# Fitting a nanobody to a helical surface of mixed chemistry

How can a binder cover nonpolar side chains without stranding the polar ones beside them? Burying leucine or valine is generally favourable, but taking water from an amide or carboxylate is costly unless a new partner replaces it. Our target, a metal-binding protein from Gammaproteobacteria, mixes these groups on a largely helical surface.

Target sequence: MESVHGHNVLNLVKEQESALTRDALLVAISEQFGDTARYHTCSARDLTAEELIDQFVEKGKLVEAEGSIQYKGCNCHCH

Starting nanobody: QVQLQESGGGLVQAGGSLRLSCAASGNISSINRTGWYRQAPGKERELVASIFVLNITNYADSVKGRFTISRDNAKNTVYLQMNSLKPEDTAVYYCAASTLAFLASEAGREELYDYWGQGTQVTVSS

In silico complex, binder last:
């Protein structure tokens, strides 16, 4: 299966107004793209869904606090 | 606690349409999946459609292309738009909600849903 660009995941979270748990997000990503899918960004390749979320939180595109994940903001240009 | 109230059922001619509503109240921020089930007389209750976080949807094969589940977060309401109705769609329709995270392949497991509405009758005449 081709690698999934992380923008696809960020766009899905952006549409979710309410906070969601990490578990719910991981299940939703697996449902959408398959449990064996790999992900990439401009700066990283061959990521699992969990690693992708970790990078988005580290870079401030997602906020994870008190068991909840929310969309914070995205410069959605990988170029 | 979460309370669910269905509405929009009724009698309709075959080929017609209805929209069911499931209004949620209470501690609704914990809901991950809302599903529509139906039970025809003498039959087991079956999942018709569900909507999960990130607007991920799934449908029973018997309703694909005819029914659409959607959500309006501002109104805390989940809808089931039912088009091209057939007499076989006659049933009591139930709204159910779950606070658990699970794949669509598990969405038909009634034990995963904590909250249930009272049901609304849909009757499709030929």
């Amino acid at each position: 299966m081709e690698s999934v660009h992380g923008h696809n995941v960020l766009n899905l979270v952006k549409e979710q107004e309410s906070a969601l748990t990490r578990d719910a997000l991981l299940v939703a990503i697996s449902e959408q793209f398959g449990d064996t899918a790999r992900y990439h960004t401009c700066s990283a390749r061959d990521l699992t869904a969990e690693e992708l979320i970790d990078q988005f939180v580290e870079k401030g595109k997602l906020v994870e606090a008190e068991g909840s994940i929310q969309y914070k903001g995205c410069n959605c240009h990988c170029h | 606690q979460v309370q669910l109230q269905e509405s929009g059922g009724g009698l309709v001619q075959a080929g017609g349409s209805l929209r069911l509503s499931c209004a949620a109240s209470g501690n609704i921020s914990s809901i991950n999946r809302t599903g529509w089930y139906r039970q025809a007389p003498g039959k087991e209750r079956e999942l018709v459609a569900s909507i999960f976080v990130l607007n991920i949807t799934n449908y029973a094969d018997s309703v694909k292309g005819r029914f659409t589940i959607s959500r309006d977060n501002a109104k805390n309401t989940v809808y089931l738009q039912m088009n091209s109705l057939k007499p076989e769609d006659t049933a009591v329709y139930y709204c159910a909600a779950s606070t658990l995270a699970f794949l669509a392949s598990e969405a038909g497991r009634e034990e995963l849903y904590d909250y249930w509405g009272q049901g609304t009758q849909v009757t499709v005449s030929s």

Numbering is sequential along each chain, with no antibody scheme applied. All structures are modelled, and all effects on binding are estimates untested by experiment. Each trial makes replacements in the template, the best design so far, which begins as the starting nanobody. Replaced residues always belong to the binder, in its CDR2 or CDR3 loop.

## Trial 1: Ile56Gln

Would we expect Ile56Gln, in CDR2, to bind less well than the template?

Result: Yes, much weaker binding is predicted. Ile56 rests against target Ala28 and Glu31, whereas the variant finds no reliable docking position. With its present neighbours, this position may depend on compact nonpolar contact.

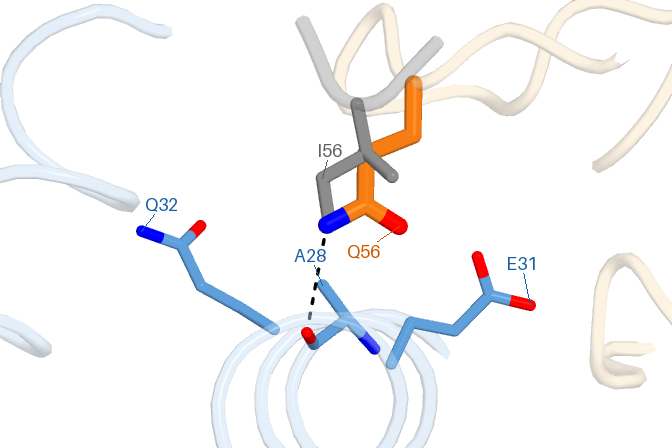
Ile56Gln beside target Ala28, Glu31 and Gln32, with the old side chain gray, the new one orange and target residues blue. Only one of the repeated predictions is pictured each time, with dashes for its possible hydrogen bonds; only those that persist from model to model count as bonds in the text.

## Trial 2: Ala101Val

What does Ala101Val, in CDR3, do to affinity?

Result: Predicted affinity decreases. Valine keeps alanine's contacts with target Ala24 and Val27, but binder Leu103 loses touch with Val27. The branched side chain may crowd a spot suited to a methyl group.

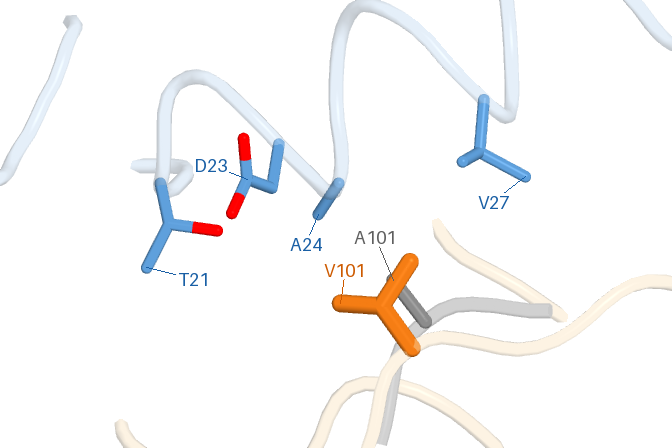
Ala101Val near target Asp23, Ala24 and Val27.

## Trial 3: Phe52Tyr

How would we characterise binding after Phe52Tyr, in CDR2?

Result: Essentially unchanged, by prediction, so the template stays. The ring still covers target Val27 and Ala28, and tyrosine adds a hydrogen bond to the Ala24 backbone. Binder Ile56 gains contact with Gln32, while Ala101 loses Ala24. The new bond may only repay the cost of taking a hydroxyl out of water.

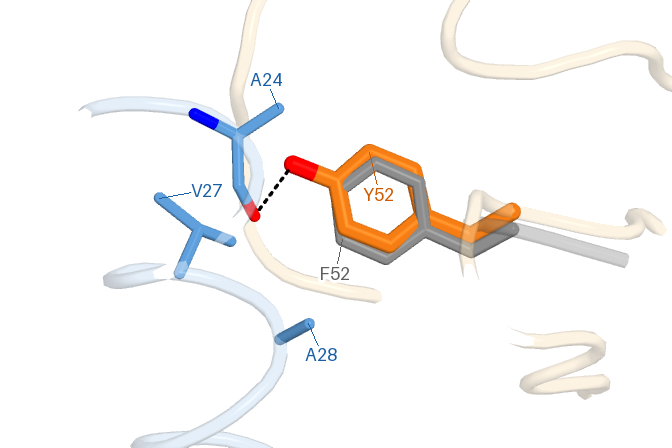
Phe52Tyr with target Ala24, Val27 and Ala28.

## Trial 4: Val53Ser

Should we anticipate weaker binding from Val53Ser, in CDR2?

Result: Yes, a large loss is predicted. Valine sits against target Leu20 and Ala24; with serine, no dependable complex emerges. A small polar side chain probably covers this nonpolar patch poorly.

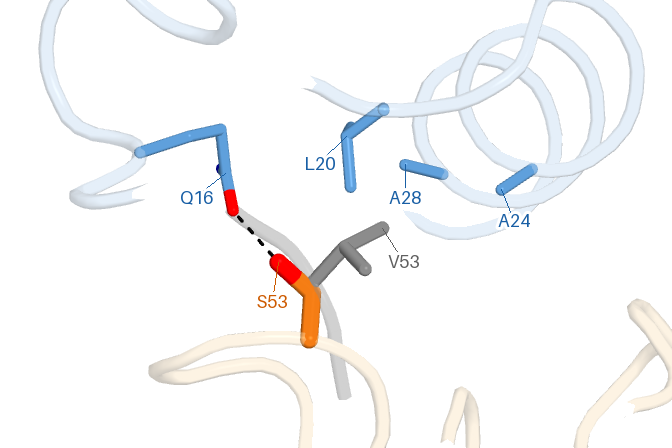
Val53Ser near target Leu20 and Ala24.

## Trial 5: Phe52Tyr and Ile56Tyr

How does affinity respond to Phe52Tyr together with Ile56Tyr?

Result: Computed affinity falls sharply. The original residues meet target Val27, Ala28 and Glu31, but the variant cannot be placed reliably. Since Phe52Tyr alone is neutral, suspicion falls on the bulkier Tyr56 or on the pairing.

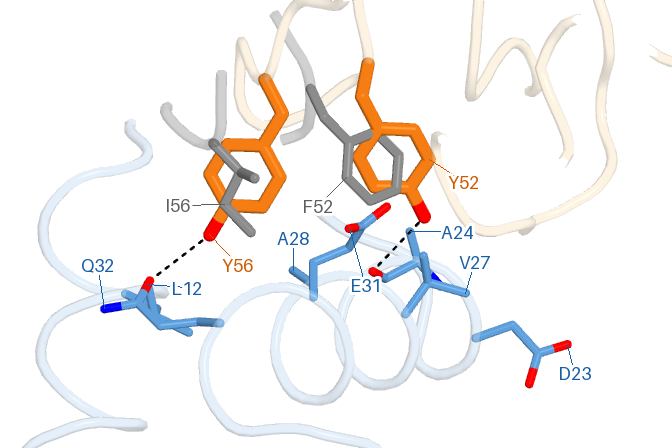
Phe52Tyr and Ile56Tyr near target Val27, Ala28 and Glu31.

## Trial 6: Phe52Val

What is the binding outcome of Phe52Val?

Result: Binding is predicted to be severely impaired, and docking becomes uncertain. Phenylalanine and tyrosine both span target Val27 and Ala28. Valine is nonpolar too, but apparently lacks the ring's reach and breadth.

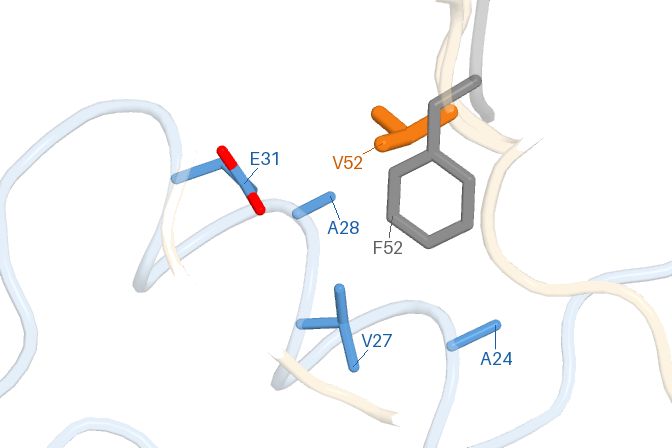
Phe52Val with target Ala24, Val27 and Ala28.

## Trial 7: Phe102Val

Would Phe102Val, in CDR3, bind less well than the template?

Result: Yes, far weaker binding is expected, with no convincing arrangement of the partners. Phe102 only grazes target Val27, so its contacts do not explain the loss. The ring may instead support the loop's shape.

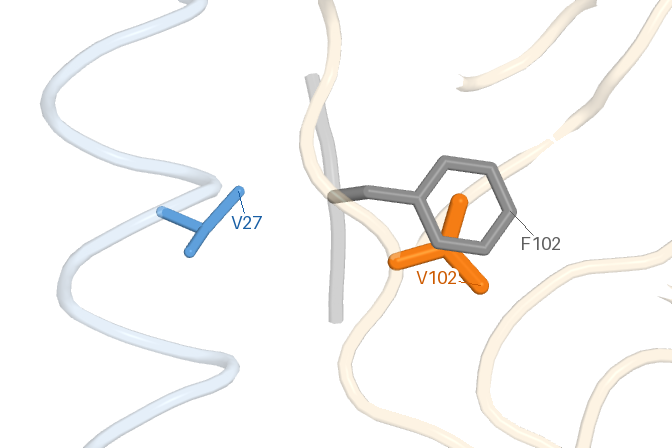
Phe102Val overlaid on the earlier design's pose, near target Val27.

## Trial 8: Phe102Lys

What effect does Phe102Lys have on affinity?

Result: Predicted affinity drops steeply, and the variant lacks a trustworthy fit. Lysine is long, but flexible and charged, and probably cannot replace a rigid nonpolar ring beside target Val27.

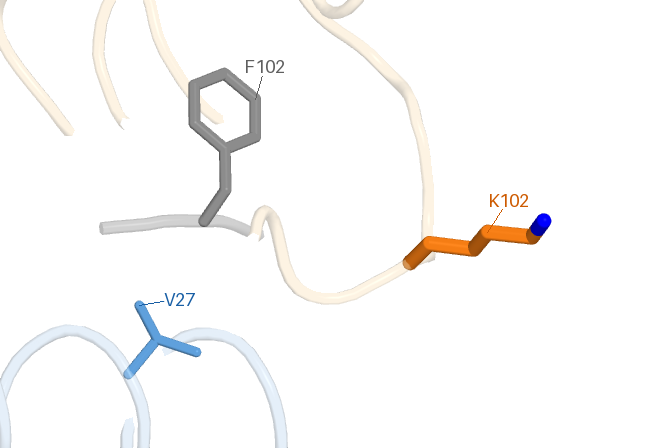
Phe102Lys superimposed on the earlier design's pose, beside target Val27.

## Trial 9: Leu54Met and Asn55Trp

How does binding fare with Leu54Met and Asn55Trp, both in CDR2?

Result: Modelled binding is impaired. Leu54 touches target Leu12, Gln16 and Ala28 and makes a backbone hydrogen bond to Gln16, while Asn55 has no lasting partner. The variant's placement is uncertain, and we cannot separate methionine's flexibility from tryptophan's bulk as causes.

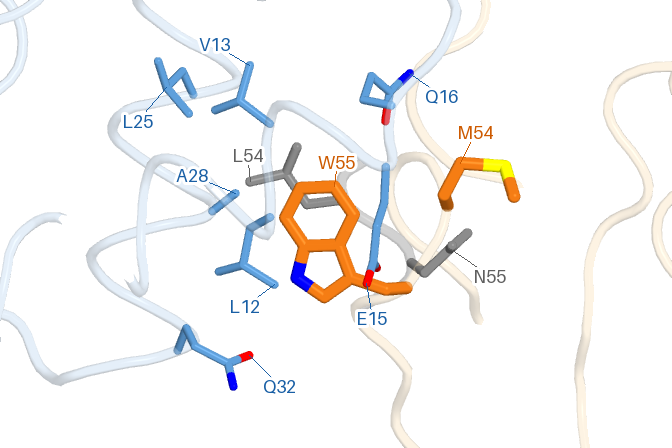
Leu54Met and Asn55Trp laid onto the earlier design's pose, near target Leu12, Gln16 and Ala28.

## Trial 10: Leu54Phe and Leu103Tyr

Would we anticipate weaker binding from Leu54Phe in CDR2 with Leu103Tyr in CDR3?

Result: No, comparable binding is predicted, and the template stays. Phe54 keeps target Leu12, Ala28 and the backbone bond to Gln16, trading its other Gln16 contact for Val13 and Leu25. Tyr103 retains leucine's contacts with Val27 and Glu31 and adds a hydrogen bond to Ser30. Both rings fit, yet together bring no evident gain.

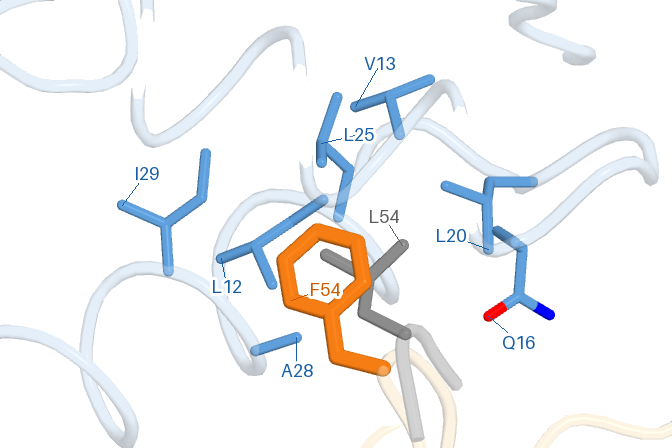
Leu54Phe among target Leu12, Val13, Gln16, Leu25 and Ala28.

## Trial 11: Val53Pro

What happens to affinity with Val53Pro?

Result: Predicted affinity decreases greatly, and no credible complex forms in place of the one where valine meets target Leu20 and Ala24. Proline is nonpolar, but it constrains the backbone and removes an amide hydrogen, which may distort CDR2.

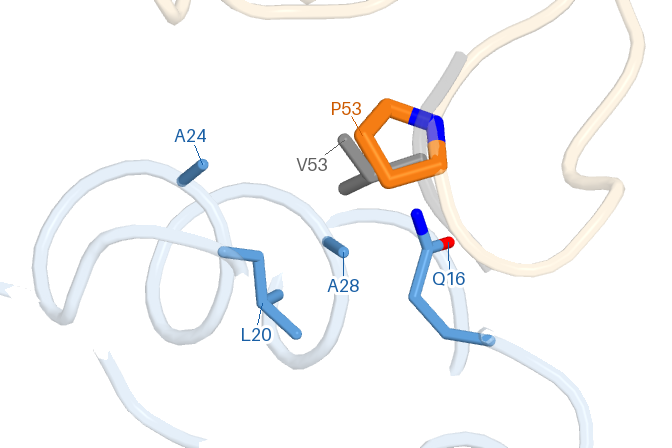
Val53Pro overlaid on the earlier design's pose, near target Leu20 and Ala24.

## Trial 12: Phe102Lys and Leu103Ile

How would we describe binding after Phe102Lys with Leu103Ile?

Result: Heavily impaired, by prediction. The original pair lies by target Val27, with Leu103 also touching Glu31; the variant has no clear docking position. Phe102Lys alone is already very damaging, so we learn only that isoleucine does not rescue it.

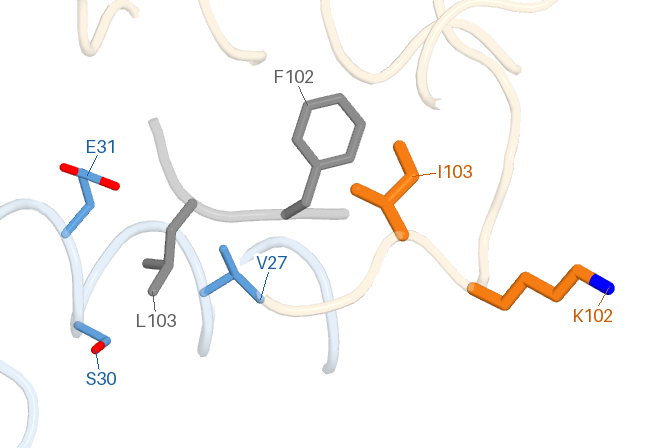
Phe102Lys and Leu103Ile on the earlier design's pose, near target Val27, Ser30 and Glu31.

## Trial 13: Ser105Arg

Should Ser105Arg, in CDR3, bind less well than the template?

Result: No, better binding is predicted. Serine has no steady partner, whereas arginine just reaches Asp35 in a target loop. Attraction between opposite charges is a plausible reason, though the contact is light. The template now carries Arg105.

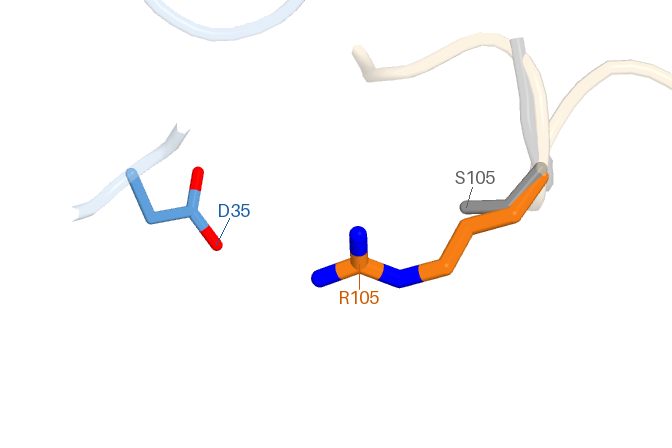
Ser105Arg beside target Asp35.

## Trial 14: Phe102Tyr

How does Phe102Tyr affect affinity?

Result: Computed affinity plunges, and the variant cannot be docked dependably. Even an added hydroxyl is poorly tolerated, which the slight contact with target Val27 cannot explain. Taken with valine and lysine, this suggests a snug, nonpolar role within the binder.

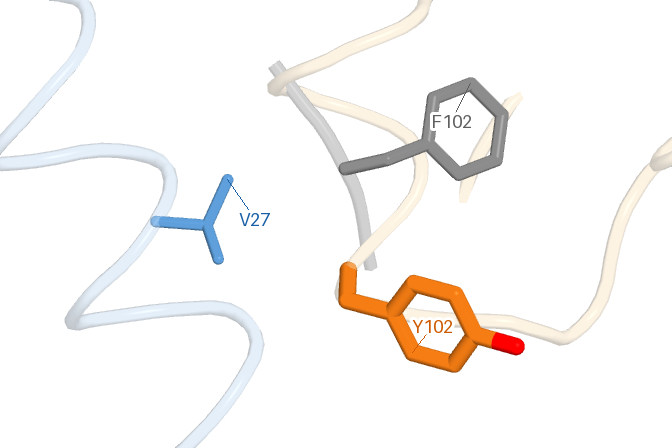
Phe102Tyr superimposed on the earlier design's pose, near target Val27.

## Trial 15: Ile56Trp

What binding outcome follows from Ile56Trp?

Result: Impaired binding is predicted. Tryptophan keeps target Ala28 and Glu31 and adds Leu12, but its neighbours shift. Binder Phe52 gains Ala24, Leu54 gains Leu20 and Ala101 gains Asp23. Meanwhile Val53 loses Ala24, and Leu54 loses both Leu12 and its backbone bond to Gln16. The large ring seems to displace more useful interactions than it supplies.

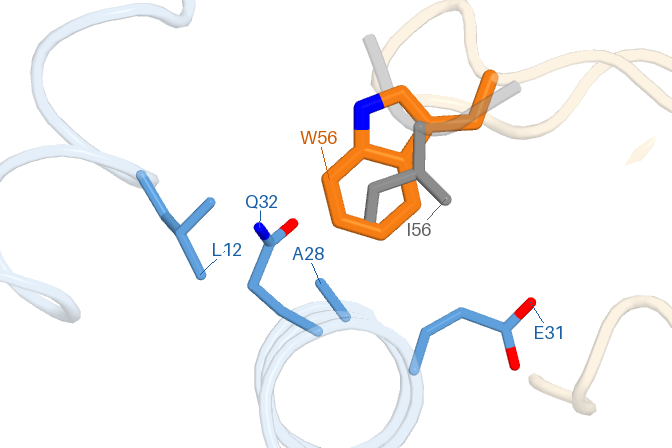
Ile56Trp near target Leu12, Ala28 and Glu31.

## Trial 16: Val53Leu and Leu54Lys

Would we expect Val53Leu with Leu54Lys to weaken binding?

Result: No, stronger binding is predicted. Leu53 keeps target Leu20 and exchanges Ala24 for Gln16. Lys54 gives up Leu12 and Ala28, stays against Gln16 with the backbone bond intact, and forms a salt bridge with Glu17. Binder Asn55 now hydrogen-bonds to Gln16, Phe52 gains Ala24, and Ile56 loses Glu31.

The loop seems to match the site's polar edge better while still covering Leu20, though neither replacement can be credited alone. Both join the template.

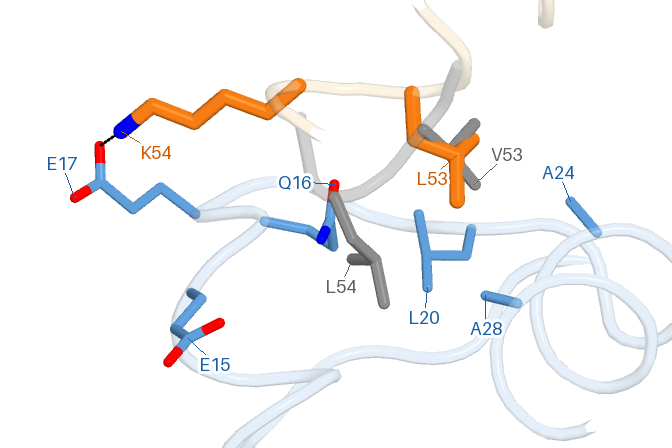
Val53Leu and Leu54Lys near target Gln16, Glu17 and Leu20, with the old binder laid onto the new pose.

## Trial 17: Ile56Gln

What does Ile56Gln do to affinity in the present template?

Result: Predicted affinity increases, and Gln56 is kept. Isoleucine here touches only target Ala28. Glutamine holds that contact, hydrogen-bonds to the Ala28 backbone and regains Glu31.

Why does the replacement fare so badly in trial 1? The template has since acquired Leu53, Lys54 and Arg105, and the rearranged CDR2 may now place the amide where it finds a partner. A replacement's value depends on its surroundings.

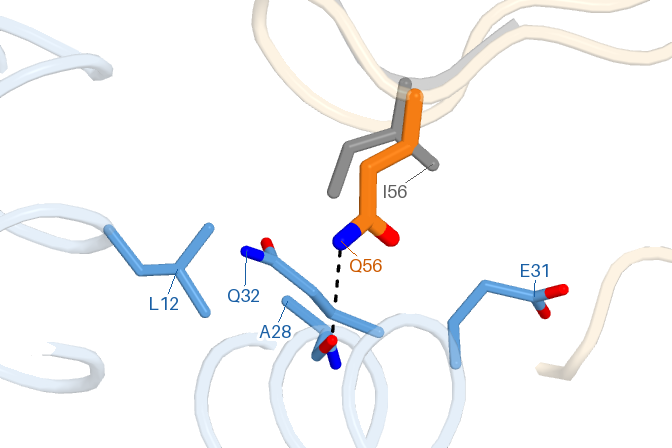
Ile56Gln with target Ala28, Glu31 and Gln32.

## What does this target want from a binder?

The best design combines Val53Leu, Leu54Lys, Ile56Gln and Ser105Arg. It is predicted to bind far better than the starting nanobody, with a confidently modelled interface.

Final sequence: QVQLQESGGGLVQAGGSLRLSCAASGNISSINRTGWYRQAPGKERELVASIFLKNQTNYADSVKGRFTISRDNAKNTVYLQMNSLKPEDTAVYYCAASTLAFLAREAGREELYDYWGQGTQVTVSS

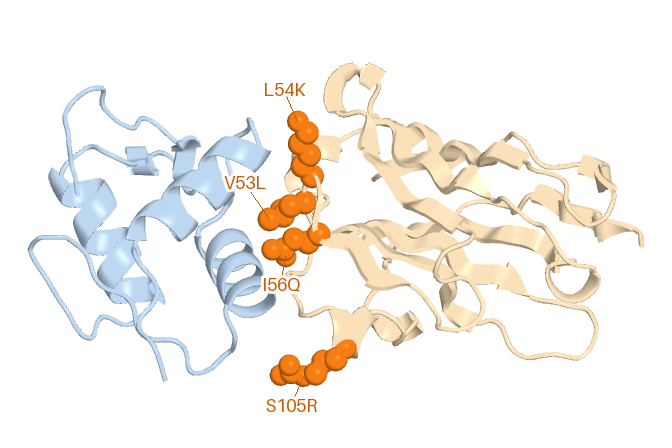
The final complex, with the target pale blue, the binder pale orange and side chains that differ from the start as orange spheres.

At the centre, the predictions favour nonpolar cover for target Ala24, Val27 and Ala28: an aromatic ring at binder position 52 and a small alanine at 101. Leu53 covers target Leu20, while Leu103 lies across Val27, Ser30 and Glu31. Phe102 is best retained despite its minimal target contact.

Around that centre, they favour polar partners. Binder Lys54 and Arg105 form salt bridges with target Glu17 and Asp35 in the final model. Asn55 and the backbone of Lys54 hydrogen-bond to Gln16, and the backbone of Ala104 to Glu31. Glutamine at 56 bonds to the Ala28 backbone, but is favoured only alongside the other retained replacements.

The predictions argue against valine at 52 or 101, serine or proline at 53, bulky rings at 56, and valine, lysine or tyrosine at 102.